The target is a response regulator receiver protein from Candidatus Koribacter versatilis: MSKQPKILFVEDSIFFRKAVTQTLTNEGFEVQTAATGEEALQRAQNETPDMILLDMMLPRLDGMMVLRILRSGEKTRNIPVIVLSGNAMERDRATAQKLGISHYFRKDASPITELVTTMRAMLGVVA

The starting binder is a nanobody: QVQLVESGGGLVQAGGSLRLSCAASGRTSSIKAMGWFRQAPGKEREFVAAISWSGGSTYYADSVKGRFTISRDNAKNTVYLQMNSLKPEDTAVYYCAASQFDEDITTIFLYPYWGQGTQVTVSS

The site on the target combines helical residues, including Phe15, Phe16, Ala19, Val20 and Ile112, with a strand and loop running from Phe105 to Pro111. The nanobody meets it mainly through its CDR3 loop, while framework Glu44 forms a salt bridge with target Arg106 and framework Trp114 rests against target Pro111. Numbering is sequential along each chain, not an antibody scheme. Every structure and outcome here comes from prediction rather than measurement.

Q: How does Asp104Glu + Phe109Tyr, in CDR3, compare with the starting design?

A: It ranks better and is carried forward. Asp104 only grazes target Phe15 and Phe16, whereas the longer Glu104 lies against both. Tyr109 keeps the ring's contacts with target Val20, Phe105, Lys107 and Ile112, and the backbone hydrogen bond to Ile112, while trading Leu115 for Phe16. Binder Leu110 also gains target Ala19. Fuller coverage of this helix may explain the gain, though neither substitution can be credited alone.

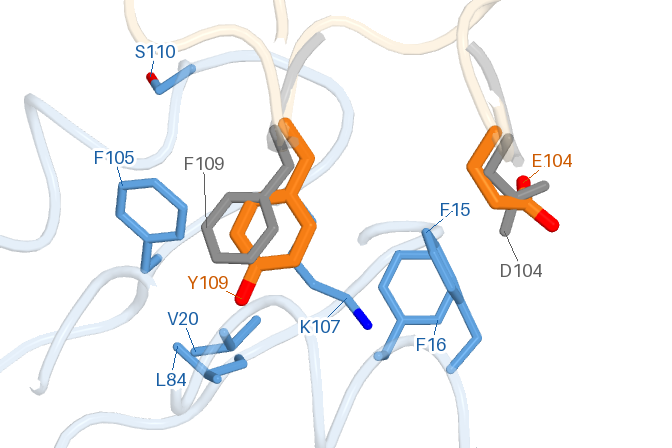
Asp104Glu + Phe109Tyr, with old side chains in gray, new ones in orange, and target residues including Phe15, Phe16 and Val20 in blue. Only one of the repeated predictions is pictured each time, with dashes for its possible hydrogen bonds; the text counts only contacts that most of the models share.

Q: What comes of Glu103Asp + Leu110Glu, also in CDR3?

A: The pair is computed to be strongly unfavorable. Beforehand, Glu103 touches target Phe15, and Leu110 covers target Phe15, Phe16 and Ala19; afterward, the binder cannot be placed reliably. Burying a carboxylate against that nonpolar patch is a likely cost, although shortening residue 103 may contribute.

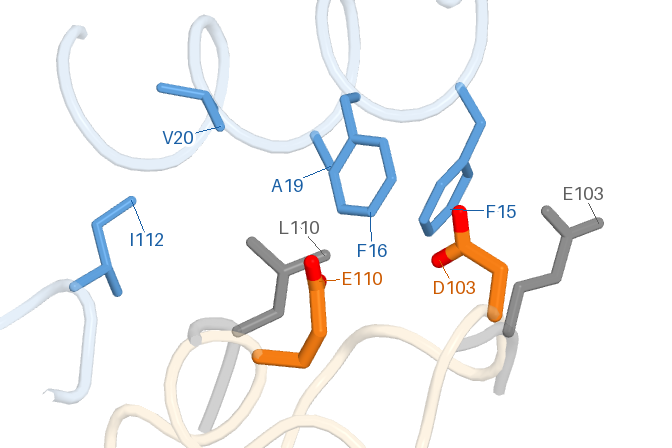
Glu103Asp + Leu110Glu, laid onto the earlier design's pose beside target Phe15, Phe16 and Ala19.

Q: How does Ile108Phe + Tyr109Phe fare?

A: It ranks far worse. In CDR3, Phe108 meets the same target loop as isoleucine, Asp108 through Pro111. Residue 109, however, loses target Phe16, Val20 and Phe105 while gaining Pro111 and Leu115, and binder Glu104 loses target Phe16. A bulkier neighbor may be shifting ring 109 out of place.

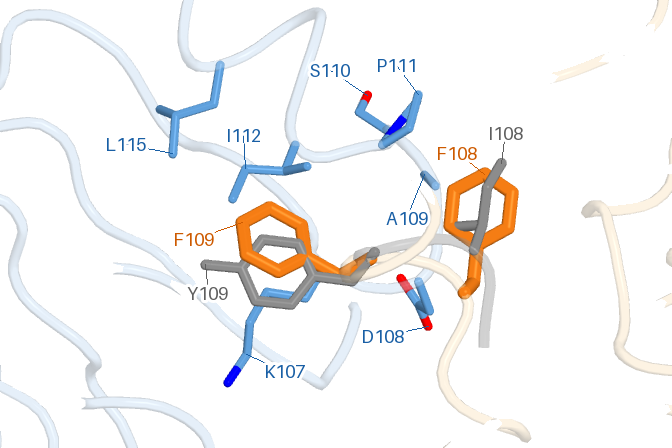
Ile108Phe + Tyr109Phe, with target Lys107 through Ile112 and Leu115.

Q: What about Gln100Asn + Tyr109Phe?

A: The ranking is about the same, and the pair is not kept. In CDR3, Gln100 brushes target Gln22 and Thr23, and Asn100 only Gln22. Phe109 exchanges target Phe16 for Leu115 but retains Val20 and Phe105. This points to Phe108 as the likelier problem in the previous trial.

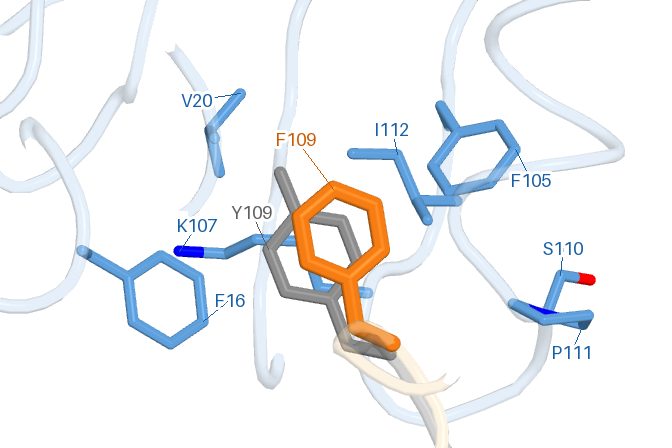
Tyr109Phe, with target Phe16, Val20, Phe105 and Ile112.

Q: Where does Glu104Arg + Tyr109Val rank?

A: Far worse than the best design so far. No dependable binding arrangement emerges. Arginine reverses the charge beside target Phe15 and Phe16, while valine removes the ring that reaches target Val20 and Phe105. Either could be responsible.

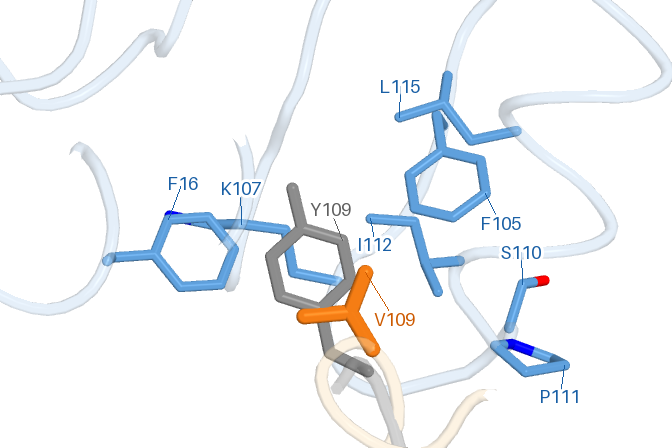
Tyr109Val, with target Phe16, Phe105, Lys107 and Ile112.

Q: What does Tyr109Thr do alone?

A: It is computed to be highly unfavorable, and the binder's position becomes uncertain. Small, polar threonine probably cannot fill the largely hydrophobic space that tyrosine occupies among target Phe16, Val20, Phe105 and Ile112.

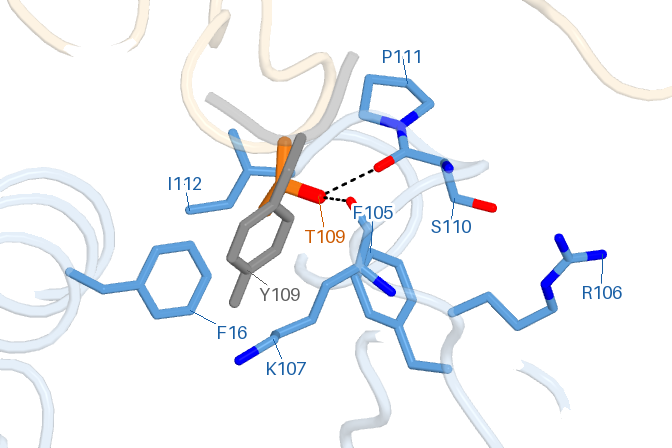
Tyr109Thr, with target Phe16, Phe105, Lys107 and Ile112.

Q: What is the effect of Glu103Arg?

A: This substitution ranks better and joins Glu104 and Tyr109 in the best design so far. Both side chains lie against target Phe15, so the contacts do not explain the gain. One possibility is that arginine's positive group interacts favorably with the aromatic ring.

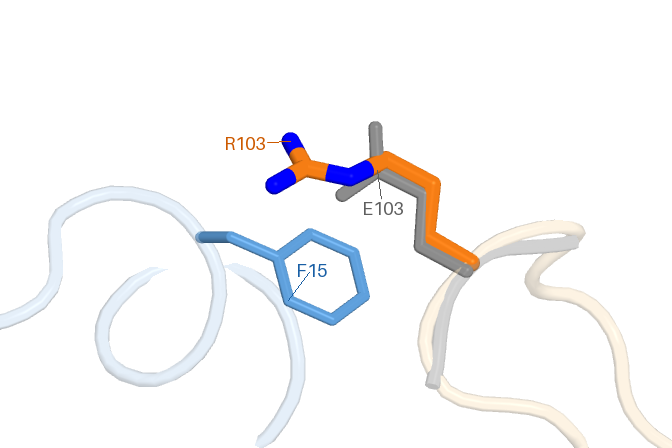
Glu103Arg beside target Phe15.

Q: With Arg103 in place, how does Tyr109Phe fare?

A: It ranks worse. The backbone hydrogen bond to target Ile112 survives, but the ring trades target Phe16 for Leu115, and binder Leu110 loses target Ala19. In this setting, tyrosine's hydroxyl seems to help seat the loop against the helix bearing Phe16.

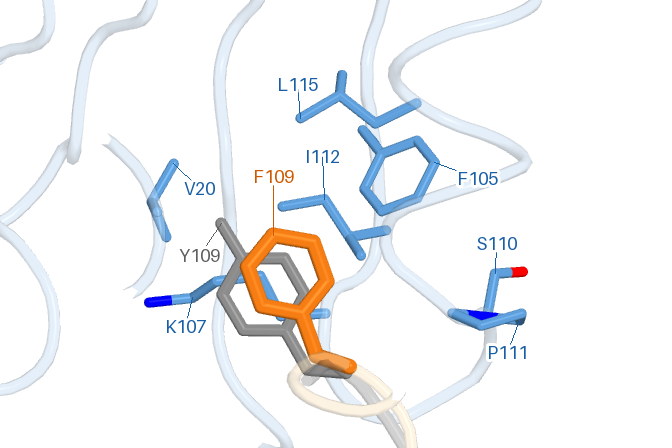
Tyr109Phe, with target Val20, Phe105, Ile112 and Leu115.

Q: What happens with Tyr109Met + Leu110Phe?

A: The combination ranks far worse. Met109 lacks tyrosine's contacts with target Val20 and Phe105, and its backbone hydrogen bond goes to target Lys107 instead of Ile112. Phe110 loses target Ala19, and binder Glu104 loses target Phe16. The changed bonding partner suggests that the loop has slipped, through either substitution or both.

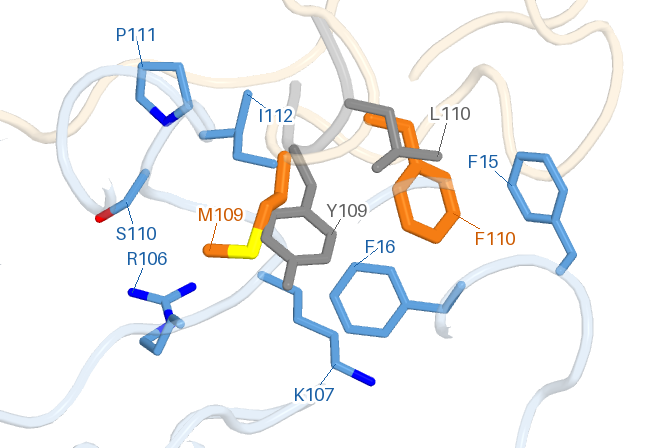
Tyr109Met + Leu110Phe, with target Phe15, Phe16, Lys107 and Ile112.

Q: And Ile108Pro + Tyr109Thr?

A: This pair is computed to be very unfavorable. Ile108 had rested along target Ala109, Ser110 and Pro111, but the variant has no trustworthy placement. Proline restricts the backbone, yet Tyr109Thr was already damaging alone, so proline's own effect is unknown.

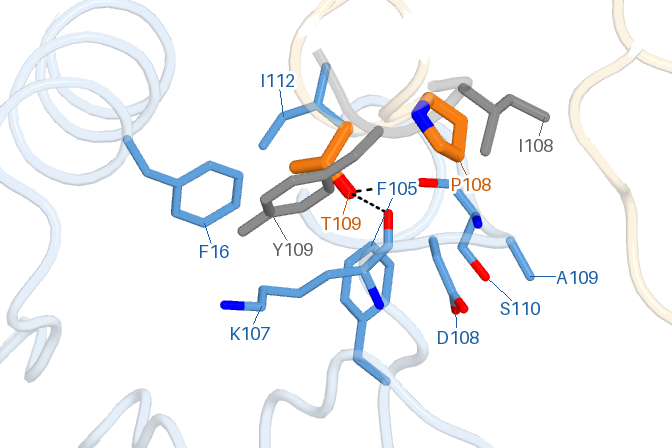
Ile108Pro + Tyr109Thr, with target Phe16, Phe105 and Lys107 through Ser110.

Q: How does Leu110Val compare?

A: It ranks worse. Leucine spans target Phe15, Phe16 and Ala19, while valine reaches only Phe16. Both are hydrophobic, so the shorter reach of valine is the probable cause.

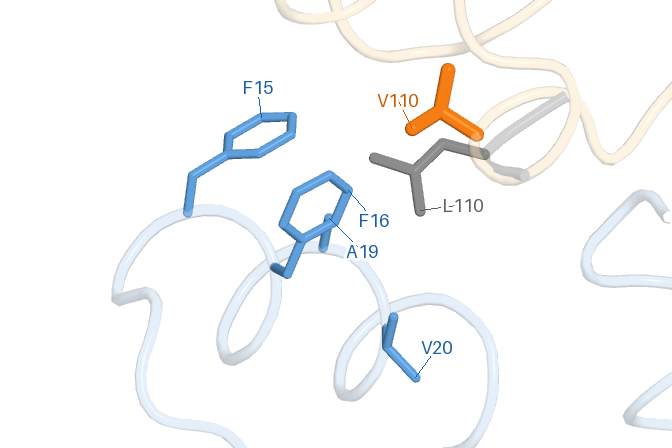
Leu110Val, with target Phe15, Phe16, Ala19 and Val20.

Q: What follows from Ile108Lys + Tyr109Leu?

A: The design ranks much worse, and its docking is too uncertain to assign contacts. Lysine brings a charge to the position beside target Ala109 through Pro111, and leucine replaces the flat ring beside target Phe105. Hydrophobicity alone may be insufficient at binder position 109, but the lysine clouds that reading.

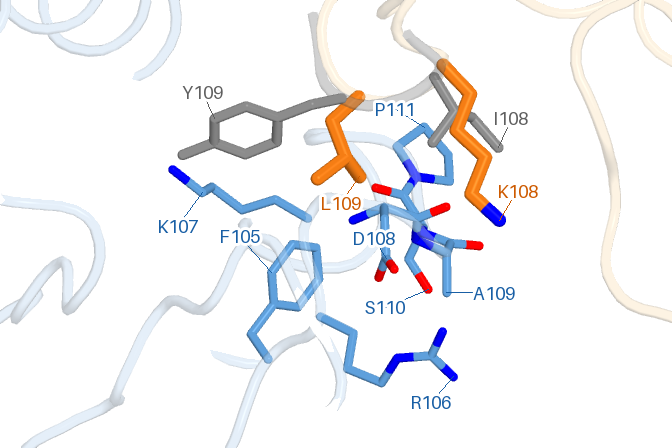
Ile108Lys + Tyr109Leu, laid onto the earlier design's pose beside target Phe105 through Pro111.

Q: Where does Arg103Met + Tyr109Phe land?

A: It is computed to be unfavorable. Met103 still touches target Phe15, while Phe109 again swaps target Phe16 for Leu115 and binder Leu110 loses target Ala19. This resembles Tyr109Phe alone, so it says little about methionine.

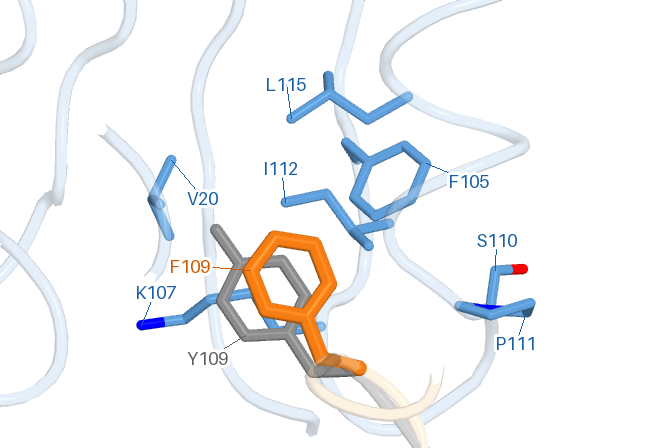
Tyr109Phe, with target Val20, Phe105, Lys107 and Leu115.

Q: What does Leu110Phe do by itself?

A: It ranks far worse. Phe110 gives up leucine's hold on target Phe15, Phe16 and Ala19 and finds no consistent replacement. Binder Phe101 also loses target Gln22, and Tyr109 shifts from target Phe16 to Leu115. With valine apparently too short and phenylalanine too bulky, position 110 seems to select for shape.

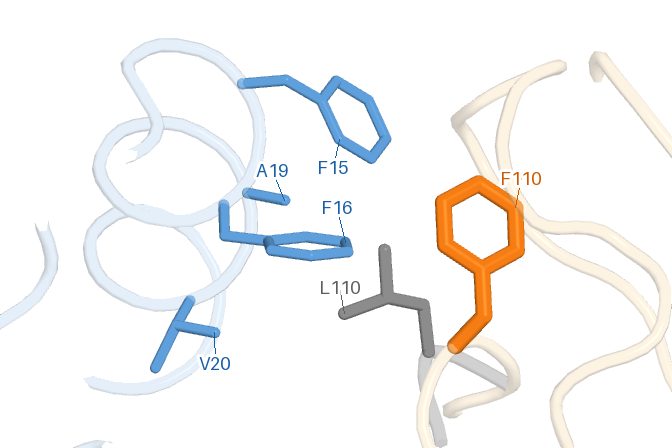
Leu110Phe, with target Phe15, Phe16, Ala19 and Val20.

Q: How does Glu104Arg + Tyr111Leu turn out?

A: The pair is computed to be unfavorable. Arg104 keeps target Phe15 but loses Phe16, and binder Leu110 loses target Ala19. In CDR3, Leu111 skims target Pro111 and Ile112 as tyrosine does, and now Thr113 too. Thinner coverage of the helix may be the cost, though it cannot be assigned to one substitution.

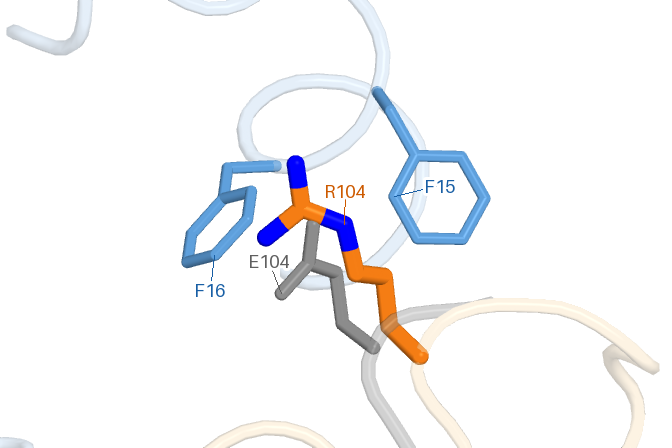
Glu104Arg beside target Phe15 and Phe16.

Q: What about Ser52Asn, in CDR2?

A: The ranking is essentially unchanged, and serine stays. Neither side chain makes lasting contact with the target, which fits a neutral result.

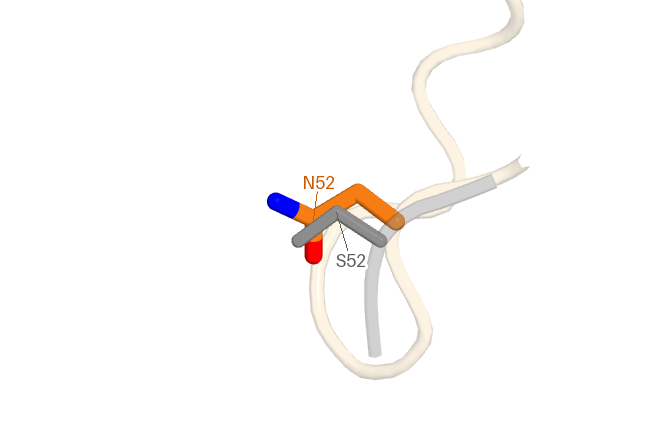
Ser52Asn, with no target residue near enough to be drawn.

Q: What is the result of Tyr111Val?

A: It ranks far worse. Both residues only graze target Pro111 and Ile112, but elsewhere binder Glu104 and Tyr109 lose target Phe16, and Leu110 loses target Ala19. Tyr111 may therefore support the shape of CDR3, a role that a smaller aliphatic side chain fills poorly.

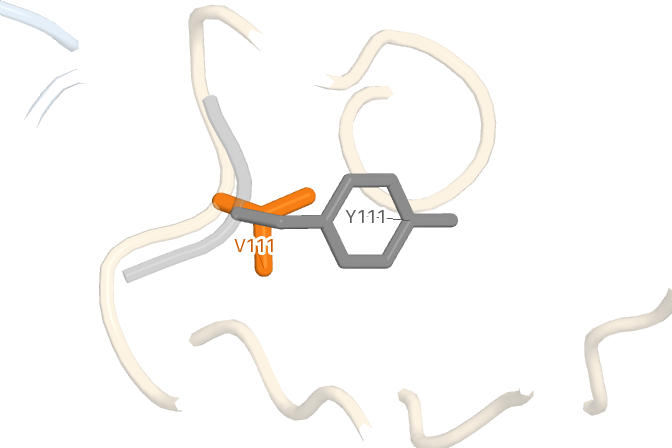
Tyr111Val, with no target residue close enough to appear.

Q: How does Tyr109Phe + Pro112Ile fare?

A: It is computed to be favorable, and both substitutions are kept. Binder Pro112, in CDR3, only brushes target Ile112 and Thr113, whereas the new isoleucine settles against Thr113. Phe109 again trades target Phe16 for Leu115 and keeps its backbone hydrogen bond. Because Tyr109Phe alone ranks worse on this same background, the gain appears to come from Pro112Ile, perhaps through added contact or a freer backbone.

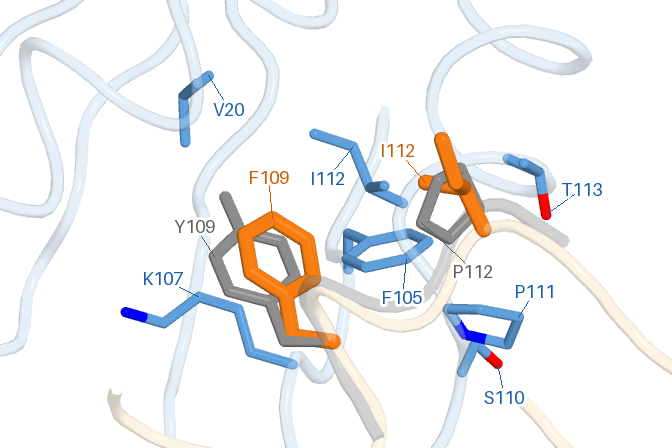
Tyr109Phe + Pro112Ile, with target Val20, Phe105, Ile112 and Thr113.

The best design overall carries Glu103Arg + Asp104Glu + Pro112Ile, with position 109 back at phenylalanine. It ranks far better than the start, and its interface is predicted with confidence. Its sequence is: QVQLVESGGGLVQAGGSLRLSCAASGRTSSIKAMGWFRQAPGKEREFVAAISWSGGSTYYADSVKGRFTISRDNAKNTVYLQMNSLKPEDTAVYYCAASQFDREITTIFLYIYWGQGTQVTVSS

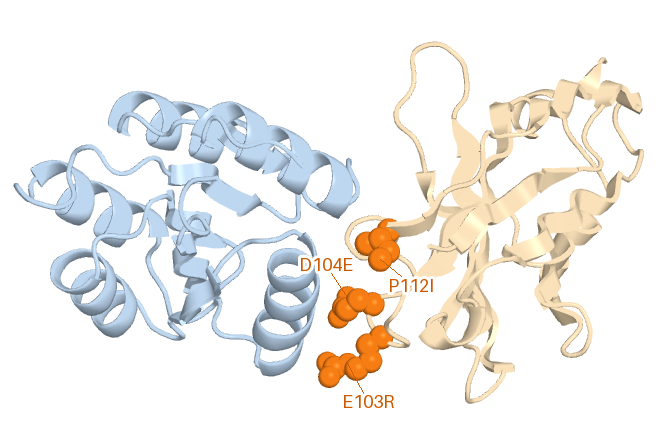
The final complex, with the target in pale blue, the binder in pale orange and side chains that differ from the start as orange spheres.

Against this target, the predictions favor an aromatic ring at binder position 109, either phenylalanine or tyrosine, set among target Val20, Phe105, Lys107 and Ile112 with a backbone hydrogen bond to Ile112. Beside it, they favor Leu110 across target Phe15, Phe16 and Ala19, and Ile108 along the target loop.

Around that core, the preferred binder residues are Arg103 against target Phe15, Glu104 reaching target Phe15 and Phe16, and isoleucine at 112 against target Thr113. Tyr111 is worth keeping despite its light contact. Binder Phe101, Trp114 and the Glu44 salt bridge remain in the interface, though no trial tests them.

The predictions disfavor smaller or bulkier replacements for Leu110, valine at 111 and threonine at 109. Other nonaromatic residues at 109, a charge at 110, arginine at 104 and replacements for Ile108 also look best avoided, although that evidence comes only from paired substitutions.